Target, a fructan hydrolase from Bacteroides (possibly one domain of it): MAWLATDKIGRETISPGRPEFDGSEWYYEEETSIEGEYGNIGYSIDLPDGTIEKILGRKLTYEESPVEIK
Starting binder, an antibody Fv with heavy and light variable domains: VH: QVQLVQSGAEVKKPGSSVKVSCKASGYTSNFHLSNWVRQAPGQGLEWMGWILAFLGIPYYNPKFKGRVTITADKSTSTAYMELSSLRSEDTAVYYCARNDGSGAFYYWGQGTTVTVSS VL: DIVMTQSPDSLAVSLGERATINCRSSQSLLYSKGKNRFEWYQQKPGQPPKLLIYKASTRFSGVPDRFSGSGSGTDFTLTISSLQAEDVAVYYCFHSYGAVRTFGGGTKVEIK

Structure prediction before any mutation:
């Protein structure tokens, strides 16, 4: 599962877990690792502009909660 | 734990295309970017693009847009980079590299030498 | 486009001495929570690059503690506190801010 979010400046992101809002950006940083030393140091991936609209069929604002996708 | 194994060296003529494969083995999350990076002889590293394997969404360095196609086959854990309209300056070692949700390239393939000569 | 400018292009350092490599980005690489989307890579001849430092200052697993990264925003430094023979390599800075990735031009480190 993955989560889509748009930060305040319009940057689109996808993350492997639910991101948190700090007032301007949605961020995700996973501290938990599975047995590997670097397999789960995760944070959101920045997407090209317009990617979320292609996925959801609508824009996502920074004021909306992150959207989980399959 | 994750290993990236690339296809073998290629010698190509100008104007042709090359397709390099990168097969992953070992456990990893399905949330990763498969990146392609090249290095011409005696030169620095040049990022070519990535594919977000989870969604099949590619993104390309504009320098290569129109000549590079990056694809992924999730059933075989293999990413591909195809470079078309080859020229002599495309002679380089081509690397695949992965990050598992971080921005850093934790895993690198061994490199594939592509030589373009007439 | 974010431009990554490394200096110097090459550096000769005596064994056991300090090596310092600088990298400047044309835009801030800082995200929320004080995290920089910035890495250092090491490449030895005939080998793929290897990750040394991520998030500007965090050593990757297995990297000796003589390697340290510092800086934030636009100015970053890689320091090798006591150069060893196996540290002869080319060092690249790198950013992953936004969708585009860019390497610096590289710094060749040699034994003086």
């Amino acid at each position: 599962m993955a989560w889509l979010a748009t930060d305040k400046i319009g940057r689109e992101t996808i993350s492997p877990g639910r991101p948190e809002f700090d007032g301007s950006e949605w961020y995700y940083e996973e501290e938990t690792s599975i047995e590997g030393e670097y397999g789960n140091i995760g944070y959101s991936i920045d997407l090209p502009d317009g990617t979320i609209e292609k996925i959801l069929g609508r824009k996502l604002t920074y004021e909306e909660s992150p959207v989980e996708i399959k | 734990q994750v290993q990236l194994v690339q296809s073998g060296a290629e010698v190509k003529k100008p104007g042709s295309s090359v397709k390099v494969s990168c097969k992953a083995s070992g456990y990893t999350s399905n949330f990763h970017l498969s990146n392609w990076v090249r290095q011409a002889p005696g030169q620095g590293l040049e990022w070519m693009g990535w594919i977000l394997a989870f969604l099949g969404i590619p993104y390309y360095n504009p320098k290569f847009k129109g000549r590079v196609t990056i694809t992924a086959d999730k059933s075989t854990s293999t990413a591909y980079m195809e470079l078309s309209s080859l020229r002599s300056e495309d002679t380089a070692v081509y690397y695949c590299a992965r990050n598992d949700g971080s921005g850093a390239f934790y895993y690198w393939g061994q490199g594939t030498t592509v030589t373009v000569s007439s | 486009d974010i431009v990554m400018t490394q200096s110097p292009d090459s550096l000769a350092v005596s064994l056991g001495e300090r090596a310092t490599i600088n990298c400047r980005s044309s835009q801030s690489l800082l995200y929320s929570k004080g995290k920089n989307r910035f890495e250092w890579y090491q490449q030895k001849p005939g080998q793929p690059p290897k990750l040394l430092i991520y998030k500007a200052s965090t050593r990757f697993s297995g990297v000796p503690d003589r390697f340290s990264g510092s800086g934030s925003g636009t100015d970053f430094t890689l320091t090798i506190s006591s150069l060893q023979a196996e540290d002869v390599a080319v060092y690249y800075c790198f950013h992953s801010y936004g969708a585009v990735r860019t390497f610096g031009g590289g710094t060749k480190v040699e034994i003086k």

Binder residues carry the prefix H: or L: for heavy or light chain; residues without a prefix belong to the target. Numbering runs sequentially along each chain, so it does not follow antibody conventions. Structures and binding changes alike are computed by a model that scores predicted interfaces, and nothing here is measured.

The site has two characters. One side is greasy, with Ile14, Ile45, Pro48 and Ile69 facing the heavy chain, where H:Phe31, H:Leu33 and H:Phe54 rest. The other is polar and acidic, with Asp22, Glu25 and Asp46 near the first light-chain loop. There L:Tyr31 and L:Arg37 both engage Asp46, while L:Lys33 meets Tyr27. Tyr43 lies under the third heavy-chain loop. Each variant below is compared with the incumbent, the best design so far.

The first variant carries H:L33I, in CDR-H1, and L:G98K, in CDR-L3. With both swaps, the overall complex seems more loosely bound in the model. H:Ile33 still sits against Ile45, as leucine does. L:Gly98 gives up a hydrogen bond from its own backbone to Asp46, and the new lysine makes little contact there. L:Tyr31 loses its hold on Asp46 too. Perhaps the bulk of lysine disturbs a spot that suits glycine, but the two swaps are not separated. The starting design stays.

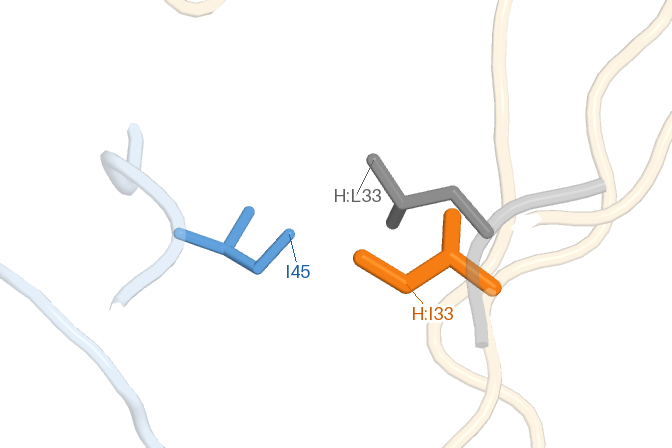
Close-up of H:L33I, with the old side chain in gray, the new one in orange and the target's Ile45 in blue. Each close-up shows one of several predicted models, with close polar atoms joined by dashes; the description keeps to bonds found in a majority of the models.

The next variant makes one swap in CDR-H3, H:G103E. Following it, this binder is predicted to bind the target as tightly as the incumbent. H:Gly103 has no lasting contact with the target, whereas H:Glu103 lies against Tyr43. The added contact brings no predicted gain, and the contacts do not say why. The incumbent is unchanged.

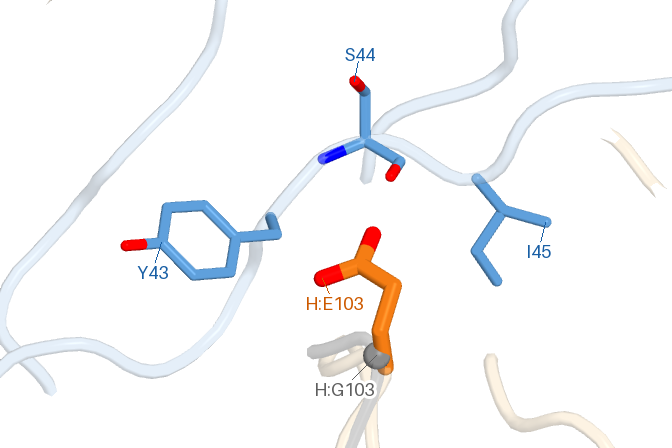
Close-up of H:G103E with the target's Tyr43, Ser44 and Ile45.

Two swaps in CDR-L2 follow, L:K55R and L:S61D. Together they are likely a wash, by the model's estimate. L:Lys55 starts without a stable partner, and L:Arg55 forms a salt bridge with Glu29. L:Ser61 touches Glu37, and L:Asp61 loses that contact. A gain at one position may offset a loss at the other, though the pair cannot show it. Neither swap is kept.

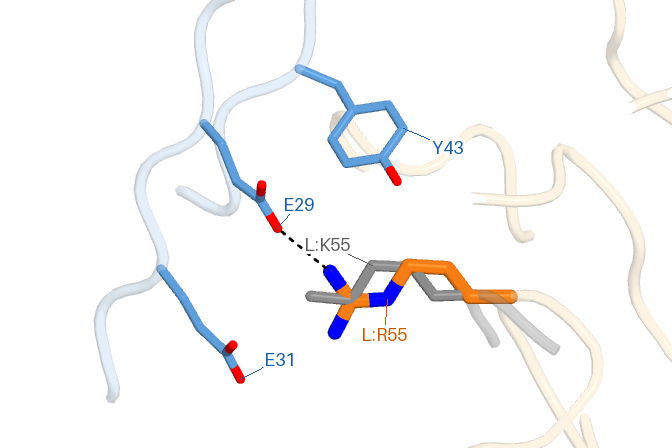
Close-up of L:K55R with the target's Glu29, Glu31 and Tyr43.

The fourth variant pairs H:L33F in CDR-H1 with L:Y31R in CDR-L1. It will presumably show stronger predicted binding than the incumbent. H:Leu33 meets only Ile45, while H:Phe33 reaches Ile14, Ile45 and Leu47. L:Tyr31 rests on Arg11 and hydrogen-bonds to Asp46. L:Arg31 instead forms salt bridges with Glu25 and Asp46, despite lying near the like charge of Arg11. A larger greasy ring and a positive charge between two acids both plausibly suit their surroundings, but this variant cannot divide the credit. Both swaps are carried forward.

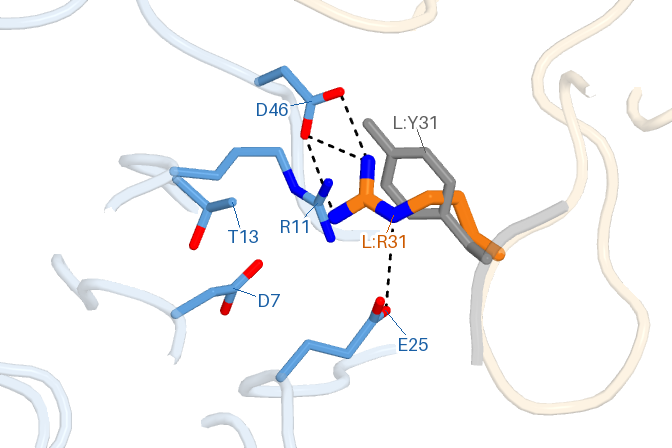
Close-up of L:Y31R with the target's Asp7, Arg11, Thr13, Glu25 and Asp46.

Next comes L:K35N alone, also in CDR-L1. Next to the incumbent, this variant is predicted to bind the target better. L:Lys35 has salt bridges with Glu29 and Glu31; L:Asn35 keeps only a hydrogen bond to Glu29. Elsewhere, H:Tyr106 and L:Tyr54 each gain a hydrogen bond to the backbone of Ile41. Losing two charge pairs would not obviously help, so the contacts leave this gain largely unexplained. L:Asn35 joins the incumbent.

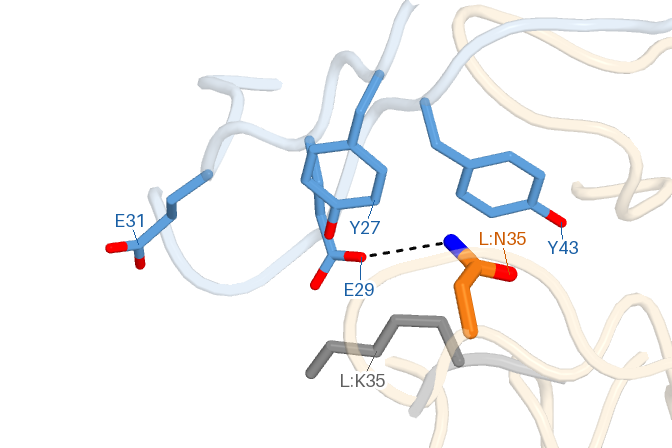
Close-up of L:K35N with the target's Tyr27, Glu29, Glu31 and Tyr43.

The following variant removes two hydroxyl groups, with H:Y59F in CDR-H2 and L:Y54F in the light-chain framework. With these swaps, the overall complex seems just as tightly bound in the model. H:Phe59 stays against Pro48. L:Phe54 stays against Ile41 but loses its hydrogen bond to that residue's backbone, and H:Tyr106 loses its own bond there. The retained ring contacts may be enough to hold binding level. The incumbent stands.

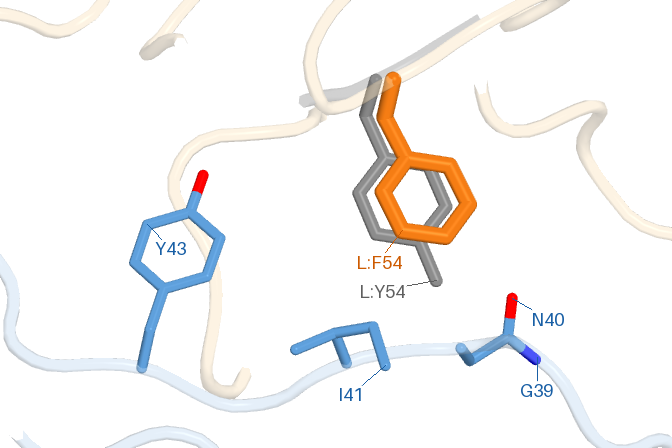
Close-up of L:Y54F with the target's Gly39, Asn40, Ile41 and Tyr43.

Two CDR-L1 positions now return to their starting residues, through L:R31Y and L:N35K. Following these swaps, this binder is predicted to bind the target far less tightly. L:Arg31 gives up its salt bridges with Glu25 and Asp46. L:Tyr31 finds Tyr27, Ser44 and the backbone of Trp26 instead, and L:Lys35 regains a salt bridge with Glu29. The lost positive charge between two acids is a plausible cause, though the swaps arrive together. Neither is adopted.

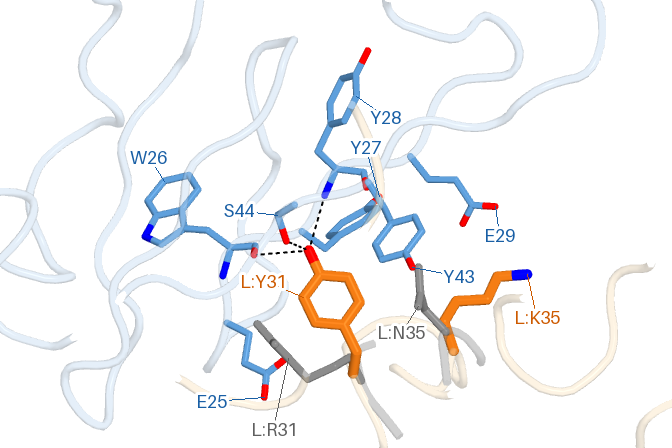
Close-up of L:R31Y and L:N35K with the target's Glu25, Trp26, Tyr27, Tyr28, Glu29, Tyr43 and Ser44.

In CDR-H3, the next variant combines H:A104V and H:Y107F. The pair is likely a wash, again only as a prediction. H:Val104 skims Tyr43 much as alanine does. H:Phe107 settles more firmly against Ile34 and Glu35 than H:Tyr107. Meanwhile hydrogen bonds from H:Tyr106 to Ile41 and from L:Glu39 to Tyr43 disappear. Better ring contact may balance those losses. The incumbent remains.

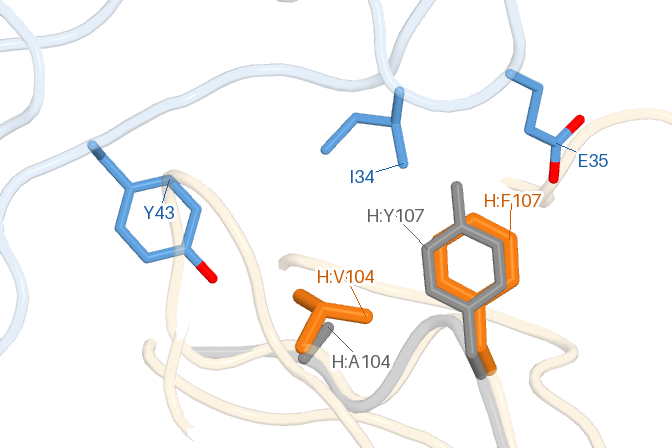
Close-up of H:Y107F and H:A104V with the target's Ile34, Glu35 and Tyr43.

The ninth variant joins H:S102T in CDR-H3 with L:R37W in CDR-L1. It will presumably show far weaker predicted binding than the incumbent. H:Thr102 keeps its place on Tyr43, as does L:Trp37. But L:Arg37 also has a salt bridge with Asp46 and a hydrogen bond to the backbone of Ser44, and tryptophan replaces neither. That loss of polar contact may explain much of the drop, with the caveat that two positions change. Both swaps are dropped.

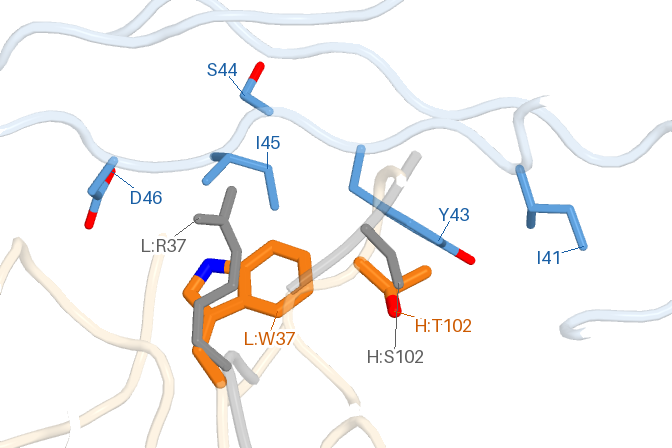
Close-up of L:R37W and H:S102T with the target's Ile41, Tyr43, Ser44, Ile45 and Asp46.

The same two positions change again, this time to H:S102N and L:R37Y. Next to the incumbent, this variant is predicted to bind the target better. H:Asn102 stays on Tyr43 and adds a hydrogen bond to the backbone of Ile41. L:Tyr37 gives up the salt bridge with Asp46 but keeps the hydrogen bond to the backbone of Ser44, and its ring touches both Tyr27 and Tyr43. H:Phe31 also moves, from Ser15, Pro16 and Ile45 toward Met1, Ile69 and Lys70. Side chains that offer polar groups as well as surface plausibly fit here, but the credit stays shared. Both swaps enter the incumbent.

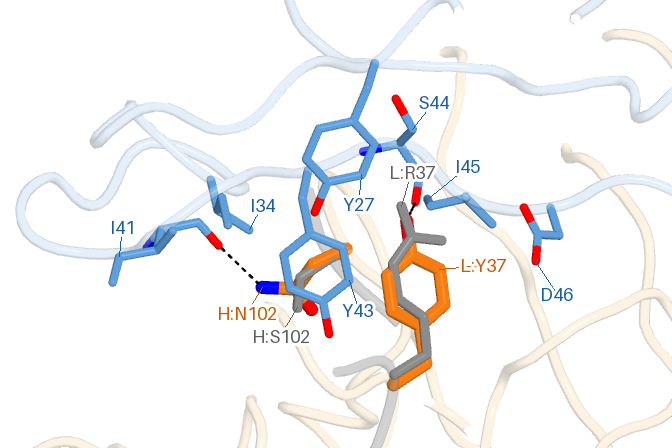
Close-up of L:R37Y and H:S102N with the target's Tyr27, Ile34, Ile41, Tyr43, Ser44, Ile45 and Asp46.

The next variant carries H:Y59I in CDR-H2 and L:R31D in CDR-L1. With these swaps, the overall complex seems far more loosely bound in the model. H:Ile59 still meets Pro48. L:Asp31 loses both salt bridges and makes only slight contact with Glu25, and the whole predicted pose moves. A negative charge beside acids is a likely source of trouble, although H:Y59I is not ruled out. The incumbent holds.

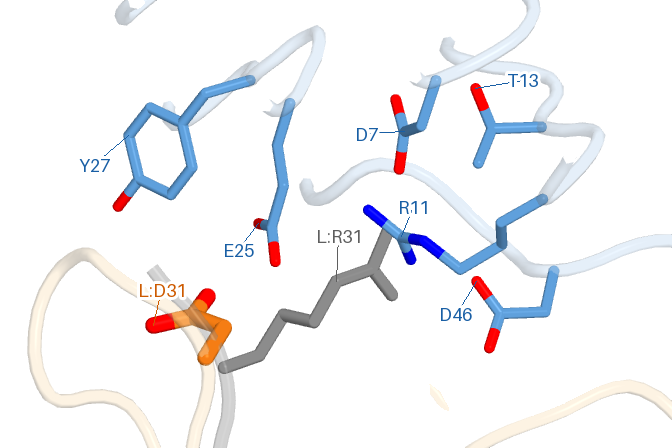
Close-up of L:R31D with the target's Asp7, Arg11, Thr13, Glu25, Tyr27 and Asp46.

H:D100G in CDR-H3 and L:A99V in CDR-L3 come next. Following them, this binder is predicted to bind the target as tightly as the incumbent. H:Asp100 lies against Glu35, an unfavorable pairing of like charges, and H:Gly100 removes both the repulsion and most of the contact. L:Val99 keeps Pro48 and adds Leu47. H:Phe31 loses Met1 and Ile69, which may cancel any benefit. Nothing is carried forward.

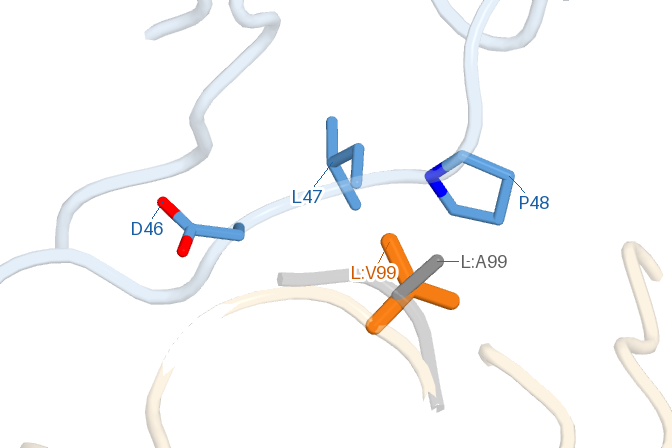
Close-up of L:A99V with the target's Asp46, Leu47 and Pro48.

H:Y107R is tried alone in CDR-H3. The swap is likely a wash, in the model's view. H:Tyr107 touches Glu35 and hydrogen-bonds to Glu37, whereas H:Arg107 forms a salt bridge with Glu37. One polar partnership apparently stands in for another. H:Tyr107 stays.

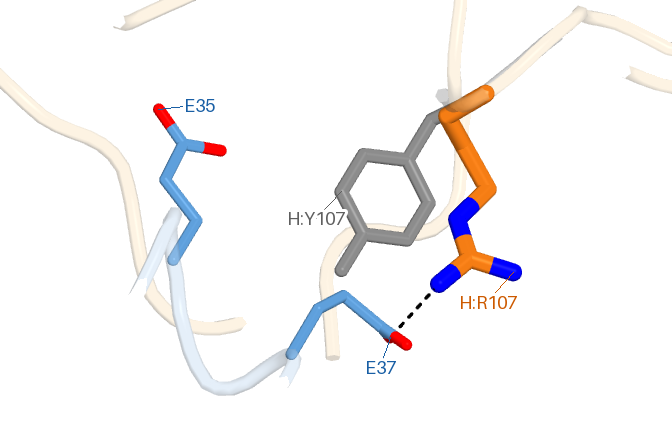
Close-up of H:Y107R with the target's Glu35 and Glu37.

The next variant shortens a large ring with H:W50L and revisits L:K55R, both in CDR-H2 and CDR-L2 respectively. It will presumably show predicted binding on par with the incumbent. H:Trp50 rests on Pro48, a contact H:Leu50 loses. L:Lys55 now has a salt bridge with Glu29 and touches Ile41 and Tyr43; L:Arg55 keeps all three, as its like charge would suggest. The incumbent is unchanged.

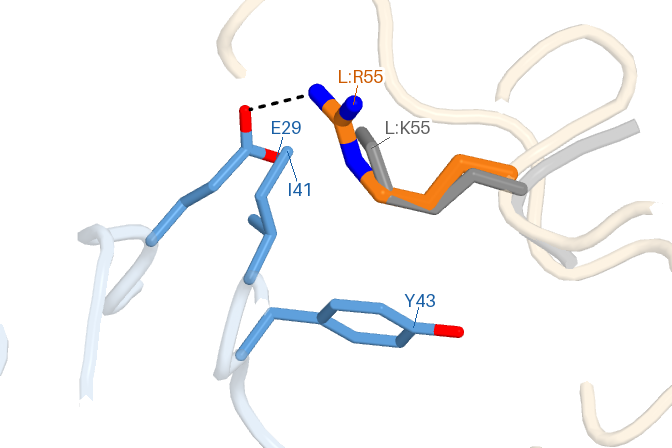
Close-up of L:K55R with the target's Glu29, Ile41 and Tyr43.

H:Y59T in CDR-H2 then joins L:R101K in CDR-L3. Next to the incumbent, this variant is predicted to bind the target equally well. H:Thr59 remains against Pro48. L:Arg101 has a hydrogen bond to the backbone of Asp46, while L:Lys101 only grazes that residue. Lysine keeps the positive charge near an acid, which may soften the loss. Neither swap is kept.

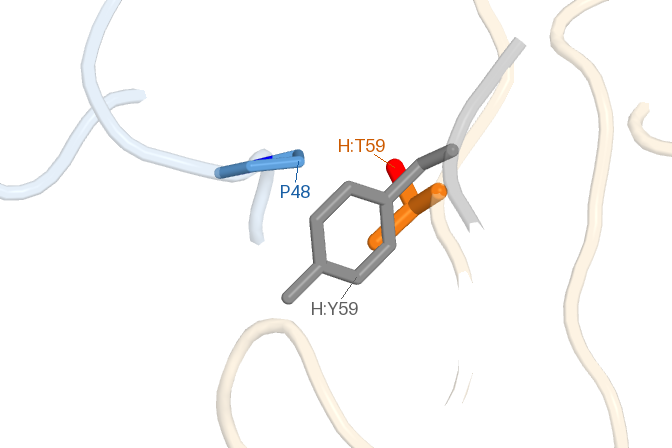
Close-up of H:Y59T with the target's Pro48.

The sixteenth variant places phenylalanine twice, as H:Y106F in CDR-H3 and L:R101F in CDR-L3. With these swaps, the overall complex seems more loosely bound in the model. H:Tyr106 touches Ile34 and Asn40, and H:Phe106 keeps only Asn40. L:Phe101 loses the bond to Asp46 and finds no lasting partner. H:Phe31 also slides back toward Ser15, Pro16 and Ile45. Removing polar groups from both positions may contribute, but the swaps are not separated. The incumbent stays.

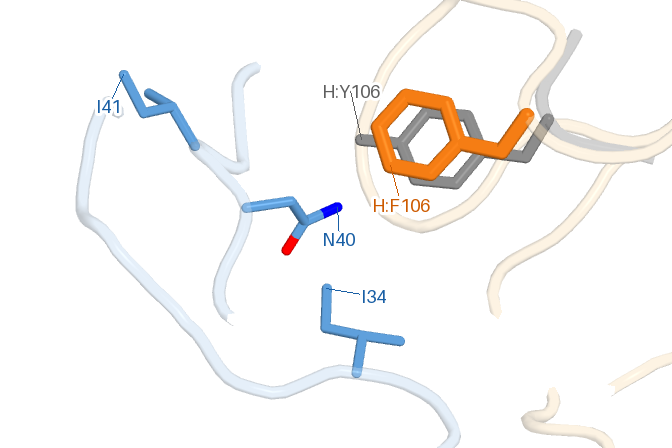
Close-up of H:Y106F with the target's Ile34, Asn40 and Ile41.

H:Y27N in CDR-H1 is paired with H:Y106W in CDR-H3. Following these swaps, this binder is predicted to bind the target less tightly. H:Tyr27 covers Glu35 and Gly36, and the smaller H:Asn27 keeps only Glu35. H:Trp106 retains Ile34 and Asn40. Lost surface at H:27 is one possible reason, yet H:Y106W may share the blame. Both are set aside.

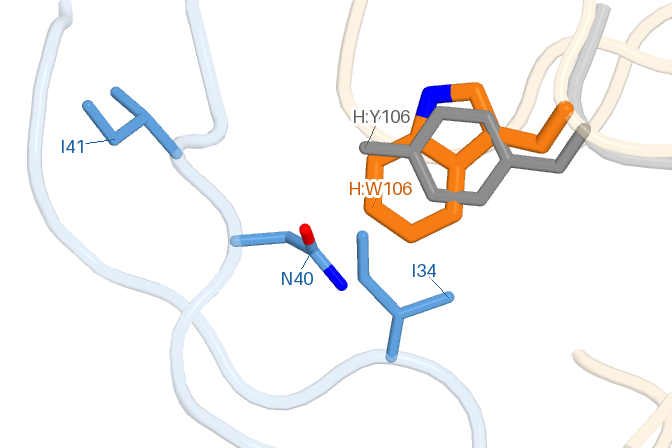
Close-up of H:Y106W with the target's Ile34, Asn40 and Ile41.

The last variant tests L:R31Y by itself in CDR-L1. The swap is likely a large setback, as the model sees it. L:Arg31 bridges Glu25 and Asp46; L:Tyr31 rests on Arg11, Tyr27 and Ser44, with hydrogen bonds to Ser44 and the backbone of Trp26. These new contacts apparently do not replace the lost charge pairing. L:Arg31 stays.

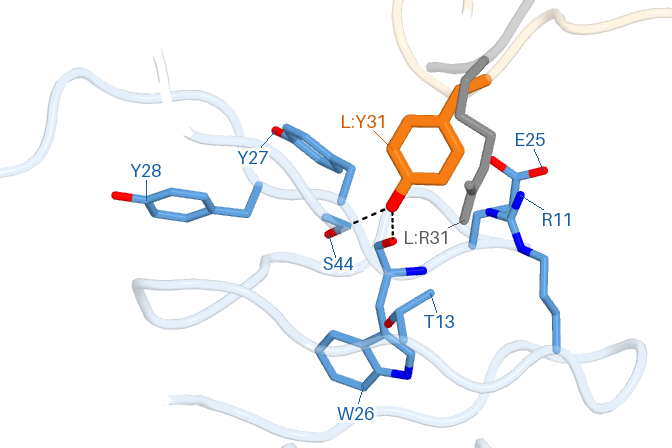
Close-up of L:R31Y with the target's Arg11, Thr13, Glu25, Trp26, Tyr27, Tyr28 and Ser44.

The overall best is therefore the variant that introduces H:S102N and L:R37Y, on top of H:L33F, L:Y31R and L:K35N. It is predicted to bind far more tightly than the starting design, through an interface the model places with confidence.

Final binder: VH: QVQLVQSGAEVKKPGSSVKVSCKASGYTSNFHFSNWVRQAPGQGLEWMGWILAFLGIPYYNPKFKGRVTITADKSTSTAYMELSSLRSEDTAVYYCARNDGNGAFYYWGQGTTVTVSS VL: DIVMTQSPDSLAVSLGERATINCRSSQSLLRSKGNNYFEWYQQKPGQPPKLLIYKASTRFSGVPDRFSGSGSGTDFTLTISSLQAEDVAVYYCFHSYGAVRTFGGGTKVEIK

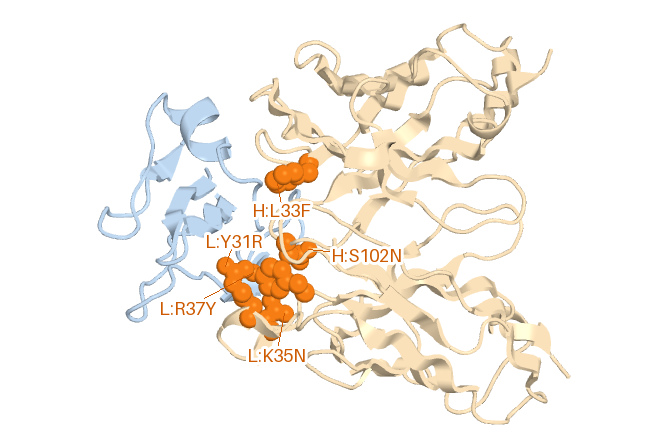
The whole final complex, with the target in pale blue, the binder in pale orange and the side chains that differ from the start as orange spheres.

What the predictions favor is clearest at L:31. This position wants a positive charge between Glu25 and Asp46: tyrosine alone costs a great deal there, and aspartate appears in another large loss. At L:35, asparagine is favored over lysine when tested alone, even though the contacts do not explain it.

Other preferences rest on paired swaps. H:33 seems to suit a broad greasy ring facing Ile14, Ile45 and Leu47. L:37 seems to want tyrosine, which combines ring contact with a hydrogen bond to the backbone of Ser44; tryptophan appears in a much weaker pair. H:102 favors a small polar side chain such as asparagine, which can reach the backbone of Ile41. H:106 is best left as tyrosine, since phenylalanine and tryptophan both appear in weaker variants. L:101 is safer with a positive charge near Asp46 than with phenylalanine.

Some positions look forgiving. H:107 accepts arginine alone at no predicted cost, and H:103 accepts glutamate. L:55 keeps its salt bridge with Glu29 as either lysine or arginine, and H:59 holds Pro48 even as phenylalanine or threonine, though these were tried only in pairs. The main things to avoid are negative charge at L:31, loss of polar contact around Asp46 and Ser44, and, more tentatively, bulk at L:98.